# Reading a minibinder's interface with a PUA domain protein

A tyrosine on one of the target's helices lay in the middle of this binding site, with a phenylalanine farther along the helix and several loops alongside. The target was a PUA domain-containing protein from Thermoprotei, possibly just one domain of it, and the binder was a 64-residue minibinder.

Target sequence: MQIKREKPSKFELIQLKSVIAYQFGKEAVESIFKSNNSIEVSRYSTGRIRTVYINGEEALYFNPKIGLFSLSMYGASLIFPSIPKETKRIAVITEVFENYTKKTLLAPAVAWSTNDIRDGDEVFIVNENGELLALGKALLCHEEIKKIKRGKVALIKRKR

Starting binder: FSDPKLISKEEYEKIAKDGRILWEGPPNPKAKKPQVVQYIVSKKENAVLVVLENGEYYYMKYKN

Structure prediction before any mutation:
């Protein structure tokens, strides 16, 4: 059965913008909701938003357990250039990450992280120069990532 | 929207009285930091309140 895509209601637009503004910042909202972008949603059987489509492509997925969005790589491409450099980034040592096959990012692979990271956050996994490599979910906050020498720092959800 | 601004409980209660819940969900006891449990829109204020499980309240103003 195909999932129906519809334009969001006015109330749903406020919901989308509010969660995105809180989670990723106002610059992400501006990038996603440009006047030239076509915005559609699909819904769970309950009527709650499931997937946000931008110009016909899946961009954000709503997680009803935590009330936050996760991103597709396309969704990340839309917002990553526009958000501040100090937003939700974990940088990896380039040589270590190039052939990295594990599903979890381990502490020795981390070069730096931004100070805004909280446990459970959607994070941008970047190279040492800040270029986007992958998407992940933080398992630790910034202060913990900074101090940890061994162990898991993030789940790797999607690679470029 | 404006950047989130921390507000007092008293400010939150005044604004939330006439607000509408955009989303709500359970607390997350496994998280090391408090999670969002509600987003509330106030059309009177043109603002959204973000409610965290630890009792912090953030305010984000928006344009119509």
């Amino acid at each position: 059965m195909q999932i129906k895509r519809e334009k969001p209601s006015k109330f749903e637009l406020i919901q989308l913008k509010s969660v995105i503004a809180y989670q990723f910042g106002k610059e992400a909202v501006e990038s996603i909701f440009k006047s030239n972008n076509s915005i559609e949603v699909s819904r769970y059987s309950t009527g709650r938003i499931r997937t946000v489509y931008i110009n016909g492509e899946e961009a954000l997925y709503f997680n009803p357990k935590i009330g936050l969005f996760s991103l597709s790589m396309y969704g990340a491409s839309l917002i990553f250039p526009s958000i501040p450099k100090e937003t939700k980034r974990i940088a990896v040592i380039t040589e270590v990450f190039e052939n990295y096959t594990k599903k979890t990012l381990l502490a020795p692979a981390v070069a730096w992280s931004t100070n805004d990271i909280r446990d459970g956050d959607e994070v941008f996994i970047v190279n040492e120069n800040g270029e986007l490599l992958a998407l992940g979910k933080a398992l630790l906050c910034h202060e913990e990532i900074k101090k940890i020498k061994r162990g898991k720092v993030a789940l790797i959800k999607r690679k470029r | 929207f404006s950047d989130p601004k921390l507000i007092s409980k008293e400010e939150y209660e005044k604004i939330a009285k006439d607000g509408r819940i955009l989303w709500e969900g359970p607390p997350n006891p496994k998280a090391k930091k408090p999670q969002v449990v509600q987003y509330i829109v106030s059309k009177k204020e043109n603002a959204v309140l973000v409610v965290l499980e630890n009792g912090e309240y953030y305010y984000m103003k928006y344009k119509n």

All structures and outcomes here came from computational prediction, and none was measured at the bench. Each variant was compared with the parent, meaning the best design up to that point.

## The N-terminal loop and the strands

F1L replaced the binder's Phe1, which lay against the target's Lys17, Ser18 and Ala21. The variant ranked worse. It could not be placed on the target with confidence, suggesting that leucine covered this stretch of helix less well than a flat ring.

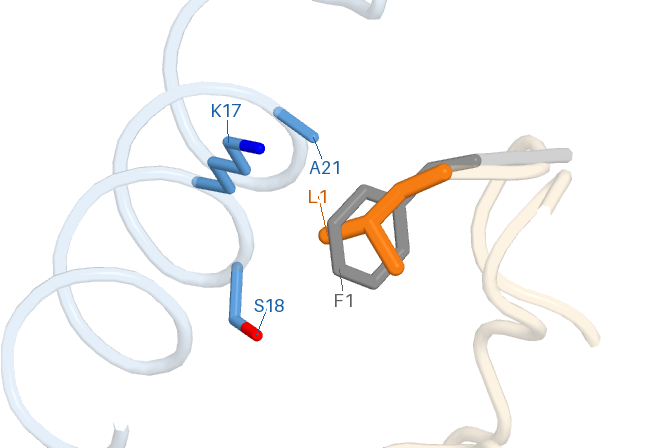
F1L beside target Lys17, Ser18 and Ala21, with the old side chain gray, the new one orange and target residues blue. Each close-up shows one of several predicted models, with close polar atoms joined by dashes; some don't hold up in repeat predictions, and the text doesn't count them.

Y39L changed a second-strand tyrosine that rested on the target's Val19 and Tyr22. It underperformed in silico. Again no reliable binding arrangement emerged, perhaps because leucine lacked the ring's reach and its hydroxyl.

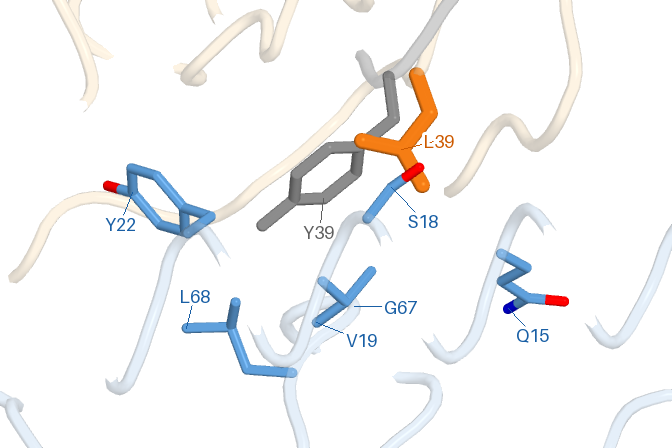
Y39L near target Ser18, Val19, Tyr22 and Gly67.

On the first strand, W23V exchanged a tryptophan touching the target's Phe62, Ile66 and Gly67. This swap was expected to hurt. The docking became uncertain, plausibly because valine was too small to fill the indole's space.

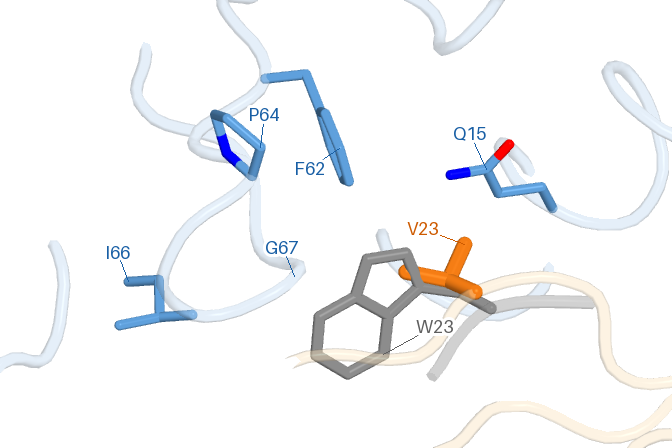
W23V with target Phe62, Pro64, Ile66 and Gly67.

P4A altered a loop proline that only grazed the target's Tyr22. The ranking stayed about level. Alanine made similarly faint contact, so the proline ring seemed to matter little.

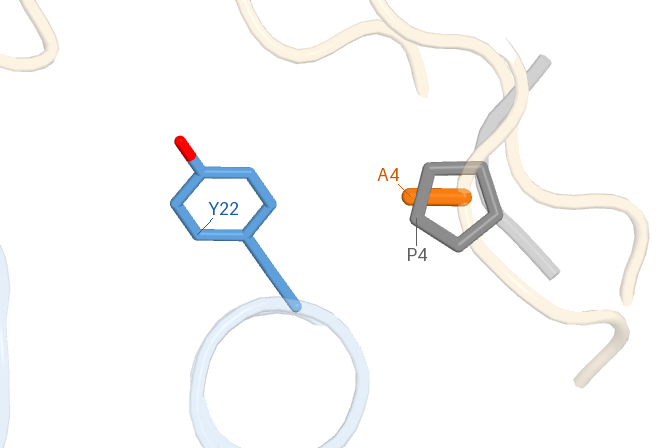
P4A next to target Tyr22.

Next door, D3N changed an aspartate that brushed the target's Lys26. The variant ranked far better and became the parent. Asn3 settled against Lys26 and hydrogen-bonded to its backbone, while binder Lys33 gained contact with target Asp119 and Gly120, and binder Tyr39 with Gly67. An amide can donate a hydrogen bond where a carboxylate cannot, which may explain the gain.

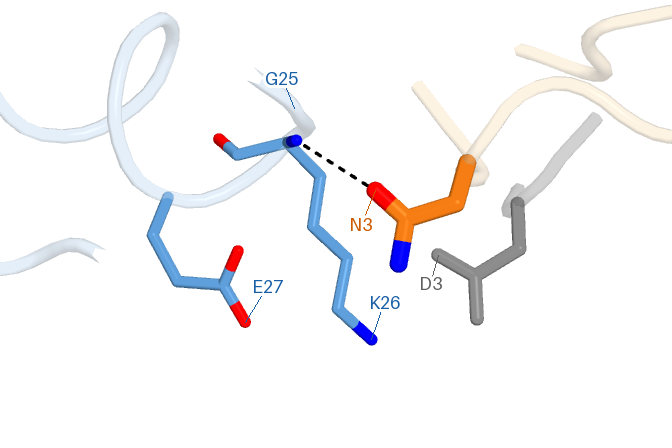
D3N alongside target Gly25, Lys26 and Glu27.

R20E reversed the charge of a first-strand arginine lying on the target's Phe11. It ranked worse. Glutamate still touched the ring, but binder Trp23 lost target Pro64, binder Glu24 lost its backbone hydrogen bond to Arg48, and binder Lys33 left Gly120. Arginine's long, flat-ended cation probably suited the aromatic surface better.

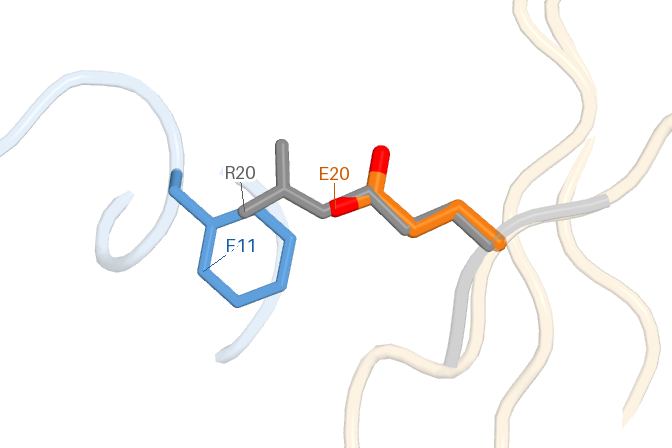
R20E beside target Phe11.

V50I added a methylene to a third-strand valine resting on the target's Tyr22. The variant underperformed badly in silico. Isoleucine kept that contact, but binder Asn3 came away from Lys26 and Trp23 from Pro64, as though the extra bulk had nudged the binder out of place.

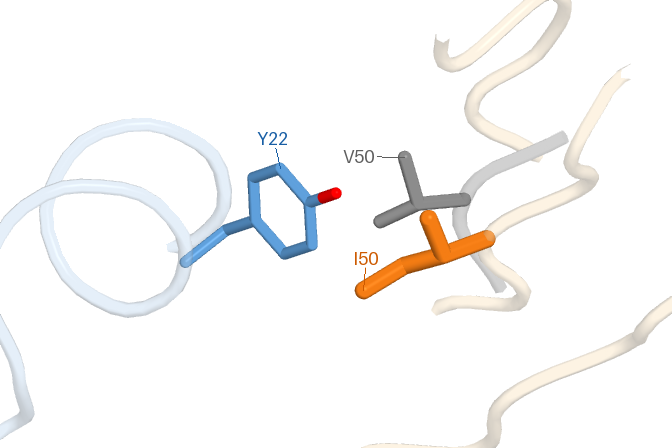
V50I against target Tyr22.

P26W/Y39S changed a loop proline just within reach of the target's Lys65, together with the tyrosine that now touched Ser18, Val19 and Tyr22 and hydrogen-bonded to the Gly67 backbone. The pair ranked far worse. No trustworthy complex was predicted. Losing the ring would fit the Y39L result, although the new tryptophan may have contributed.

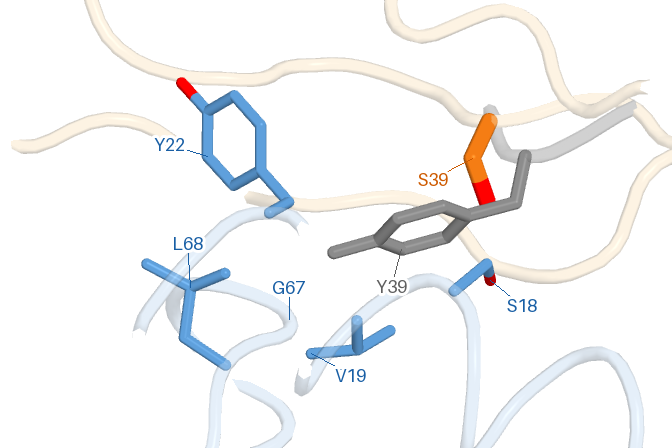
Y39S among target Ser18, Val19, Tyr22, Gly67 and Leu68.

## The long loop and the face of the sheet

G25A/K33P combined swaps at a first-strand glycine with no consistent target contact and a loop lysine that touched Asp119 and Gly120 and formed a salt bridge with Asp121. This variant outperformed the parent in silico and replaced it.

Ala25 skimmed the target's Arg48 and Pro64, while Pro33 nestled against Leu68, Arg118, Gly120 and Asp121. Binder Trp23 gained Gln15 and Arg48, and binder Val36 formed a backbone-to-backbone hydrogen bond with Ile66. The salt bridge went, as did Asn3's hold on Lys26 and Tyr39's packing against Gly67. Both swaps restrict the backbone and may have steadied the loop, but neither was tested alone.

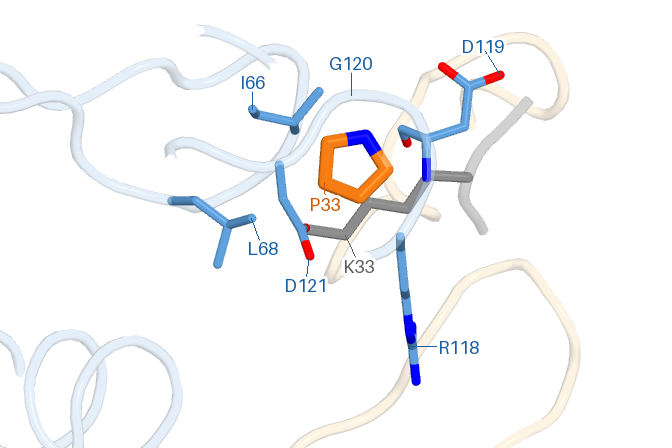
K33P with target Leu68, Arg118, Asp119, Gly120 and Asp121.

R20Q/V48H replaced the arginine on the target's Phe11 and a third-strand valine on Ser18. It was expected to hurt severely. The binder adopted a different pose, with Gln20 making no lasting contact and His48 touching target Leu68 and hydrogen-bonding to Tyr22. Either losing arginine or fitting a larger polar ring against the helix could have caused the shift.

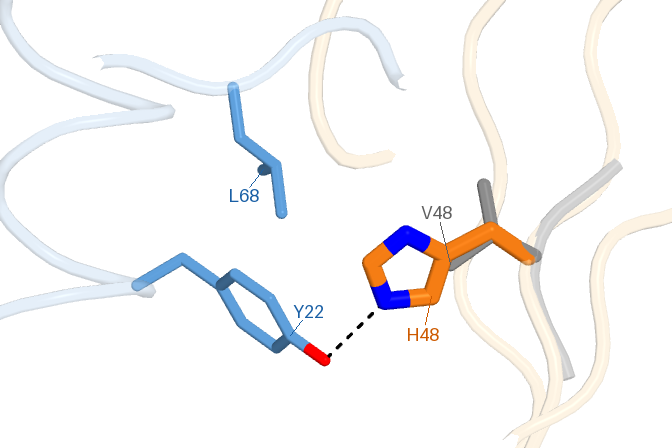
V48H near target Tyr22 and Leu68, with the old binder laid onto the new pose.

V50I was then tried in the current parent, where the valine still sat on the target's Tyr22. Once more it ranked far worse. Ile50 held its contact, but binder Val36 lost Tyr22 and binder Tyr39 lost Ser18. The same result in two backgrounds suggested there was little spare room here.

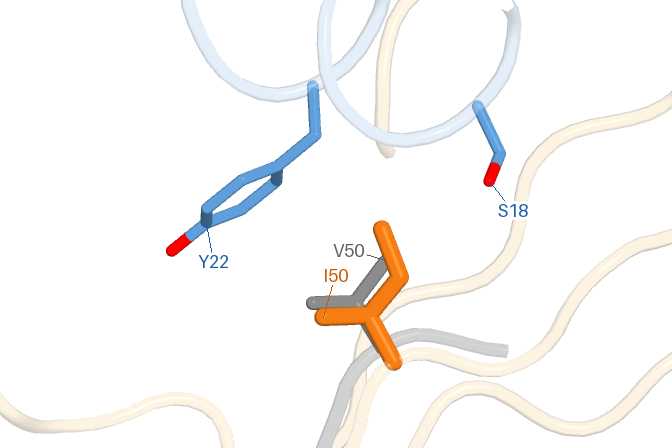
V50I beside target Ser18 and Tyr22.

L22E put an acid in place of the first-strand leucine spanning the target's Phe11, Ile14 and Gln15. The variant underperformed by a wide margin in silico. Glu22 retained only Phe11, and binder Trp23 lost Pro64. This largely hydrophobic patch probably accommodated a charge poorly.

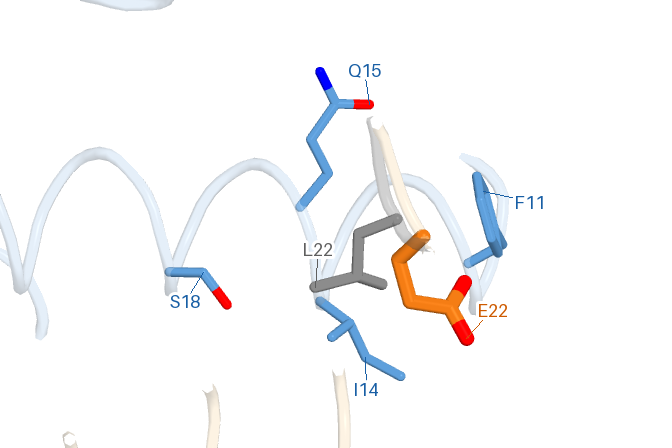
L22E with target Phe11, Ile14, Gln15 and Ser18.

L52K changed a third-strand leucine in light contact with the target's Tyr22 and Arg118. It ranked worse. Lysine leaned on Tyr22 and hydrogen-bonded to it, and binder Asn3 regained its bond to Lys26, but Trp23 lost Gln15 and Pro33 lost Asp121. The added hydrogen bonds evidently did not compensate.

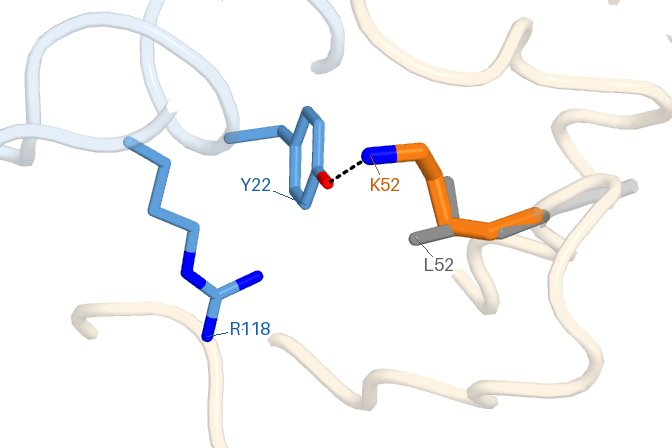
L52K near target Tyr22 and Arg118.

L52A trimmed the same leucine at the edge of Tyr22 and Arg118. This too was expected to hurt. Alanine only grazed Tyr22, and binder Trp23 again lost Gln15, although Asn3 returned to Lys26. With both lysine and alanine ranking lower, leucine's nonpolar bulk may have supported the surrounding structure.

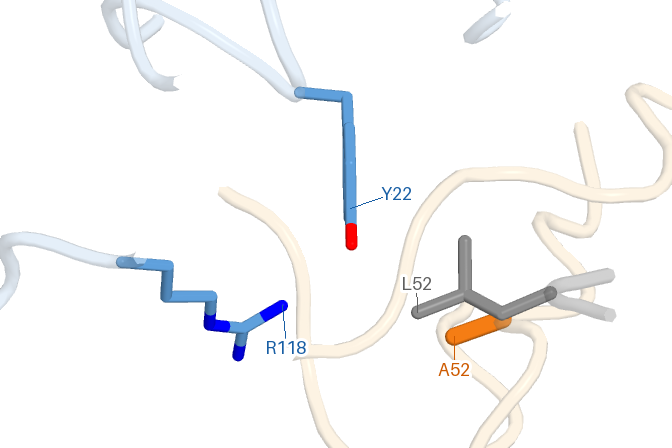
L52A near target Tyr22 and Arg118.

## The rim, from the Ile66 loop to the Phe11 helix

A31L enlarged a loop alanine that scarcely reached the target's Lys65 and Ile66. The swap was expected to help and was carried forward. Leu31 made firm contact with both, binder Pro34 gained Arg118, and Asn3 recovered its hold on Lys26. The longer side chain likely filled a gap beside the isoleucine and the lysine's aliphatic stem.

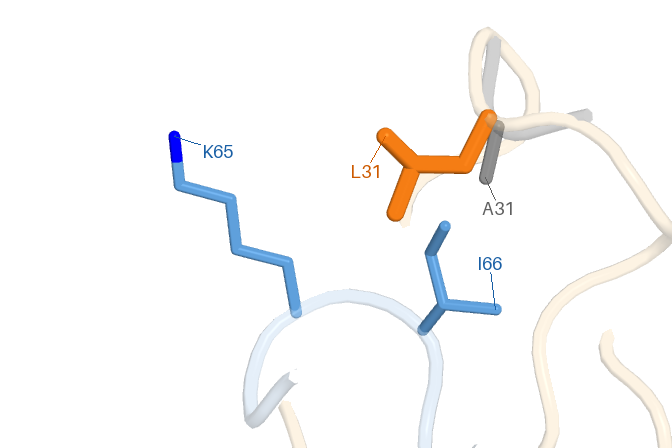
A31L against target Lys65 and Ile66.

L22I/K32Q altered the leucine on the target's Phe11, Ile14 and Gln15, along with a loop lysine salt-bridged to Asp119. Together they ranked far worse. Ile22 kept Phe11 and Gln15, with a backbone hydrogen bond to the latter, but missed Ile14, and Gln32 hardly reached Asp119. Binder Trp23 also lost Arg48, and Leu31 left Lys65 and Ile66. Altered branching, the missing charge or both could have been responsible.

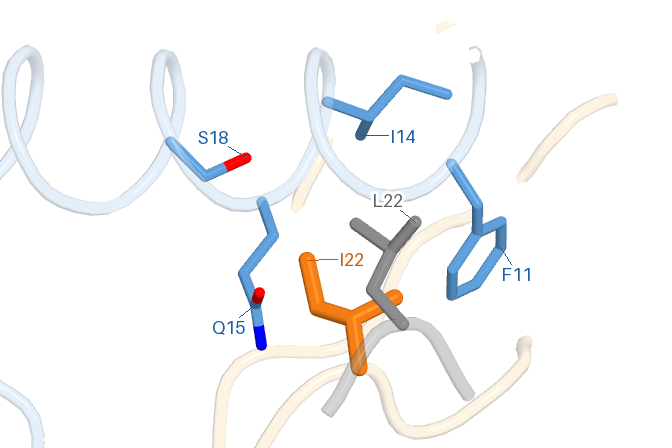
L22I with target Phe11, Ile14, Gln15 and Ser18.

E24Q/K43E changed a first-strand glutamate whose backbone hydrogen-bonded to the target's Arg48, and a loop lysine without a stable target partner. The variant outperformed in silico and became the parent. Gln24 preserved the backbone bond, while Glu43 formed a salt bridge with target Lys10 and touched Phe11. Binder Val41 gained Phe11, and Pro33 gained Arg118. The new charge pair was a plausible cause, though no variant separated the swaps.

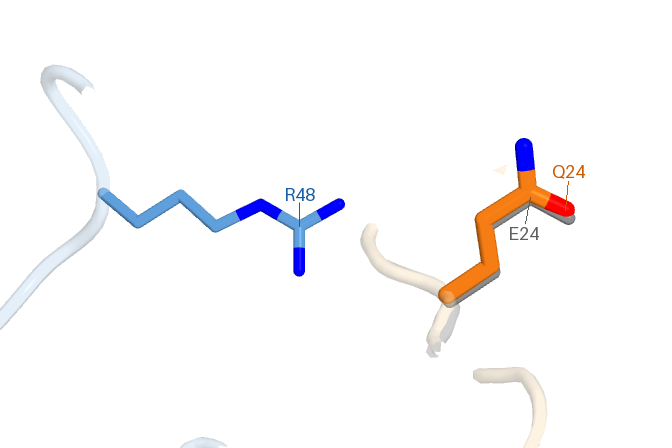
E24Q beside target Arg48.

Q35R replaced a loop glutamine that lay on the target's Ile66 and hydrogen-bonded to the Lys65 backbone. It ranked worse. Arginine kept both interactions and binder Val41 gained Ile14, but Trp23 lost Gln15, Leu31 lost Ile66 and Lys32 lost its packing against Asp119. The longer cation may have unsettled the loop, though the contacts did not show how.

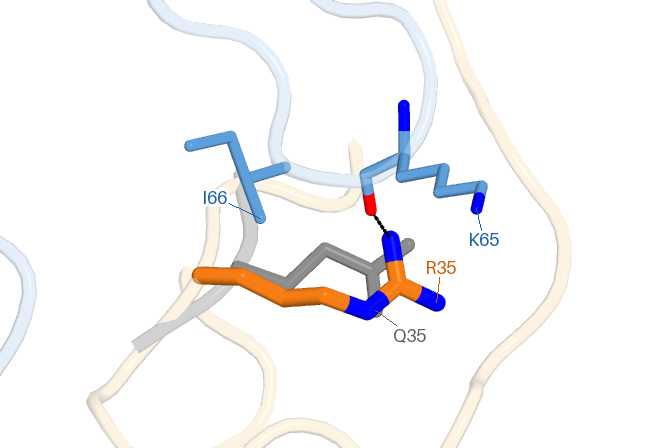
Q35R with target Lys65 and Ile66.

## The whole interface

The best design carried D3N/E24Q/G25A/A31L/K33P/K43E. It ranked far better than the start, with a confidently predicted interface.

Final binder: FSNPKLISKEEYEKIAKDGRILWQAPPNPKLKPPQVVQYIVSEKENAVLVVLENGEYYYMKYKN

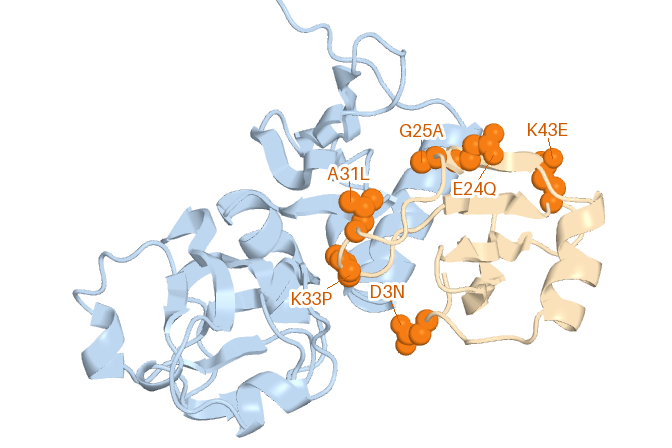
The final complex, with the target pale blue, the binder pale orange and side chains that differ from the start as orange spheres.

Along the target helix, the predictions favored close-fitting, largely nonpolar cover: binder Phe1 over Lys17, Ser18 and Ala21, Tyr39 over Ser18 and Val19, and Leu22 across Phe11, Ile14 and Gln15. Target Tyr22 suited a compact valine at binder position 50 and a leucine at 52. Binder Trp23 bridged from the helix to Phe62, Pro64 and Gly67, while the target's loops were well matched by Leu31, Gln35 and, alongside Ala25, Pro33.

At the edges, the preferred designs had Asn3 by the target's Lys26 backbone and Arg20 on Phe11. They also paired binder Lys32 with Asp119 and Glu43 with Lys10, although neither pair was tested in isolation.

The predictions argued against shrinking the aromatics at binder positions 1, 23 and 39, enlarging Val50, placing acids at 20 or 22, and introducing positive charges at 35 or 52. They generally favored swaps that added contact at the rim while leaving the central packing intact.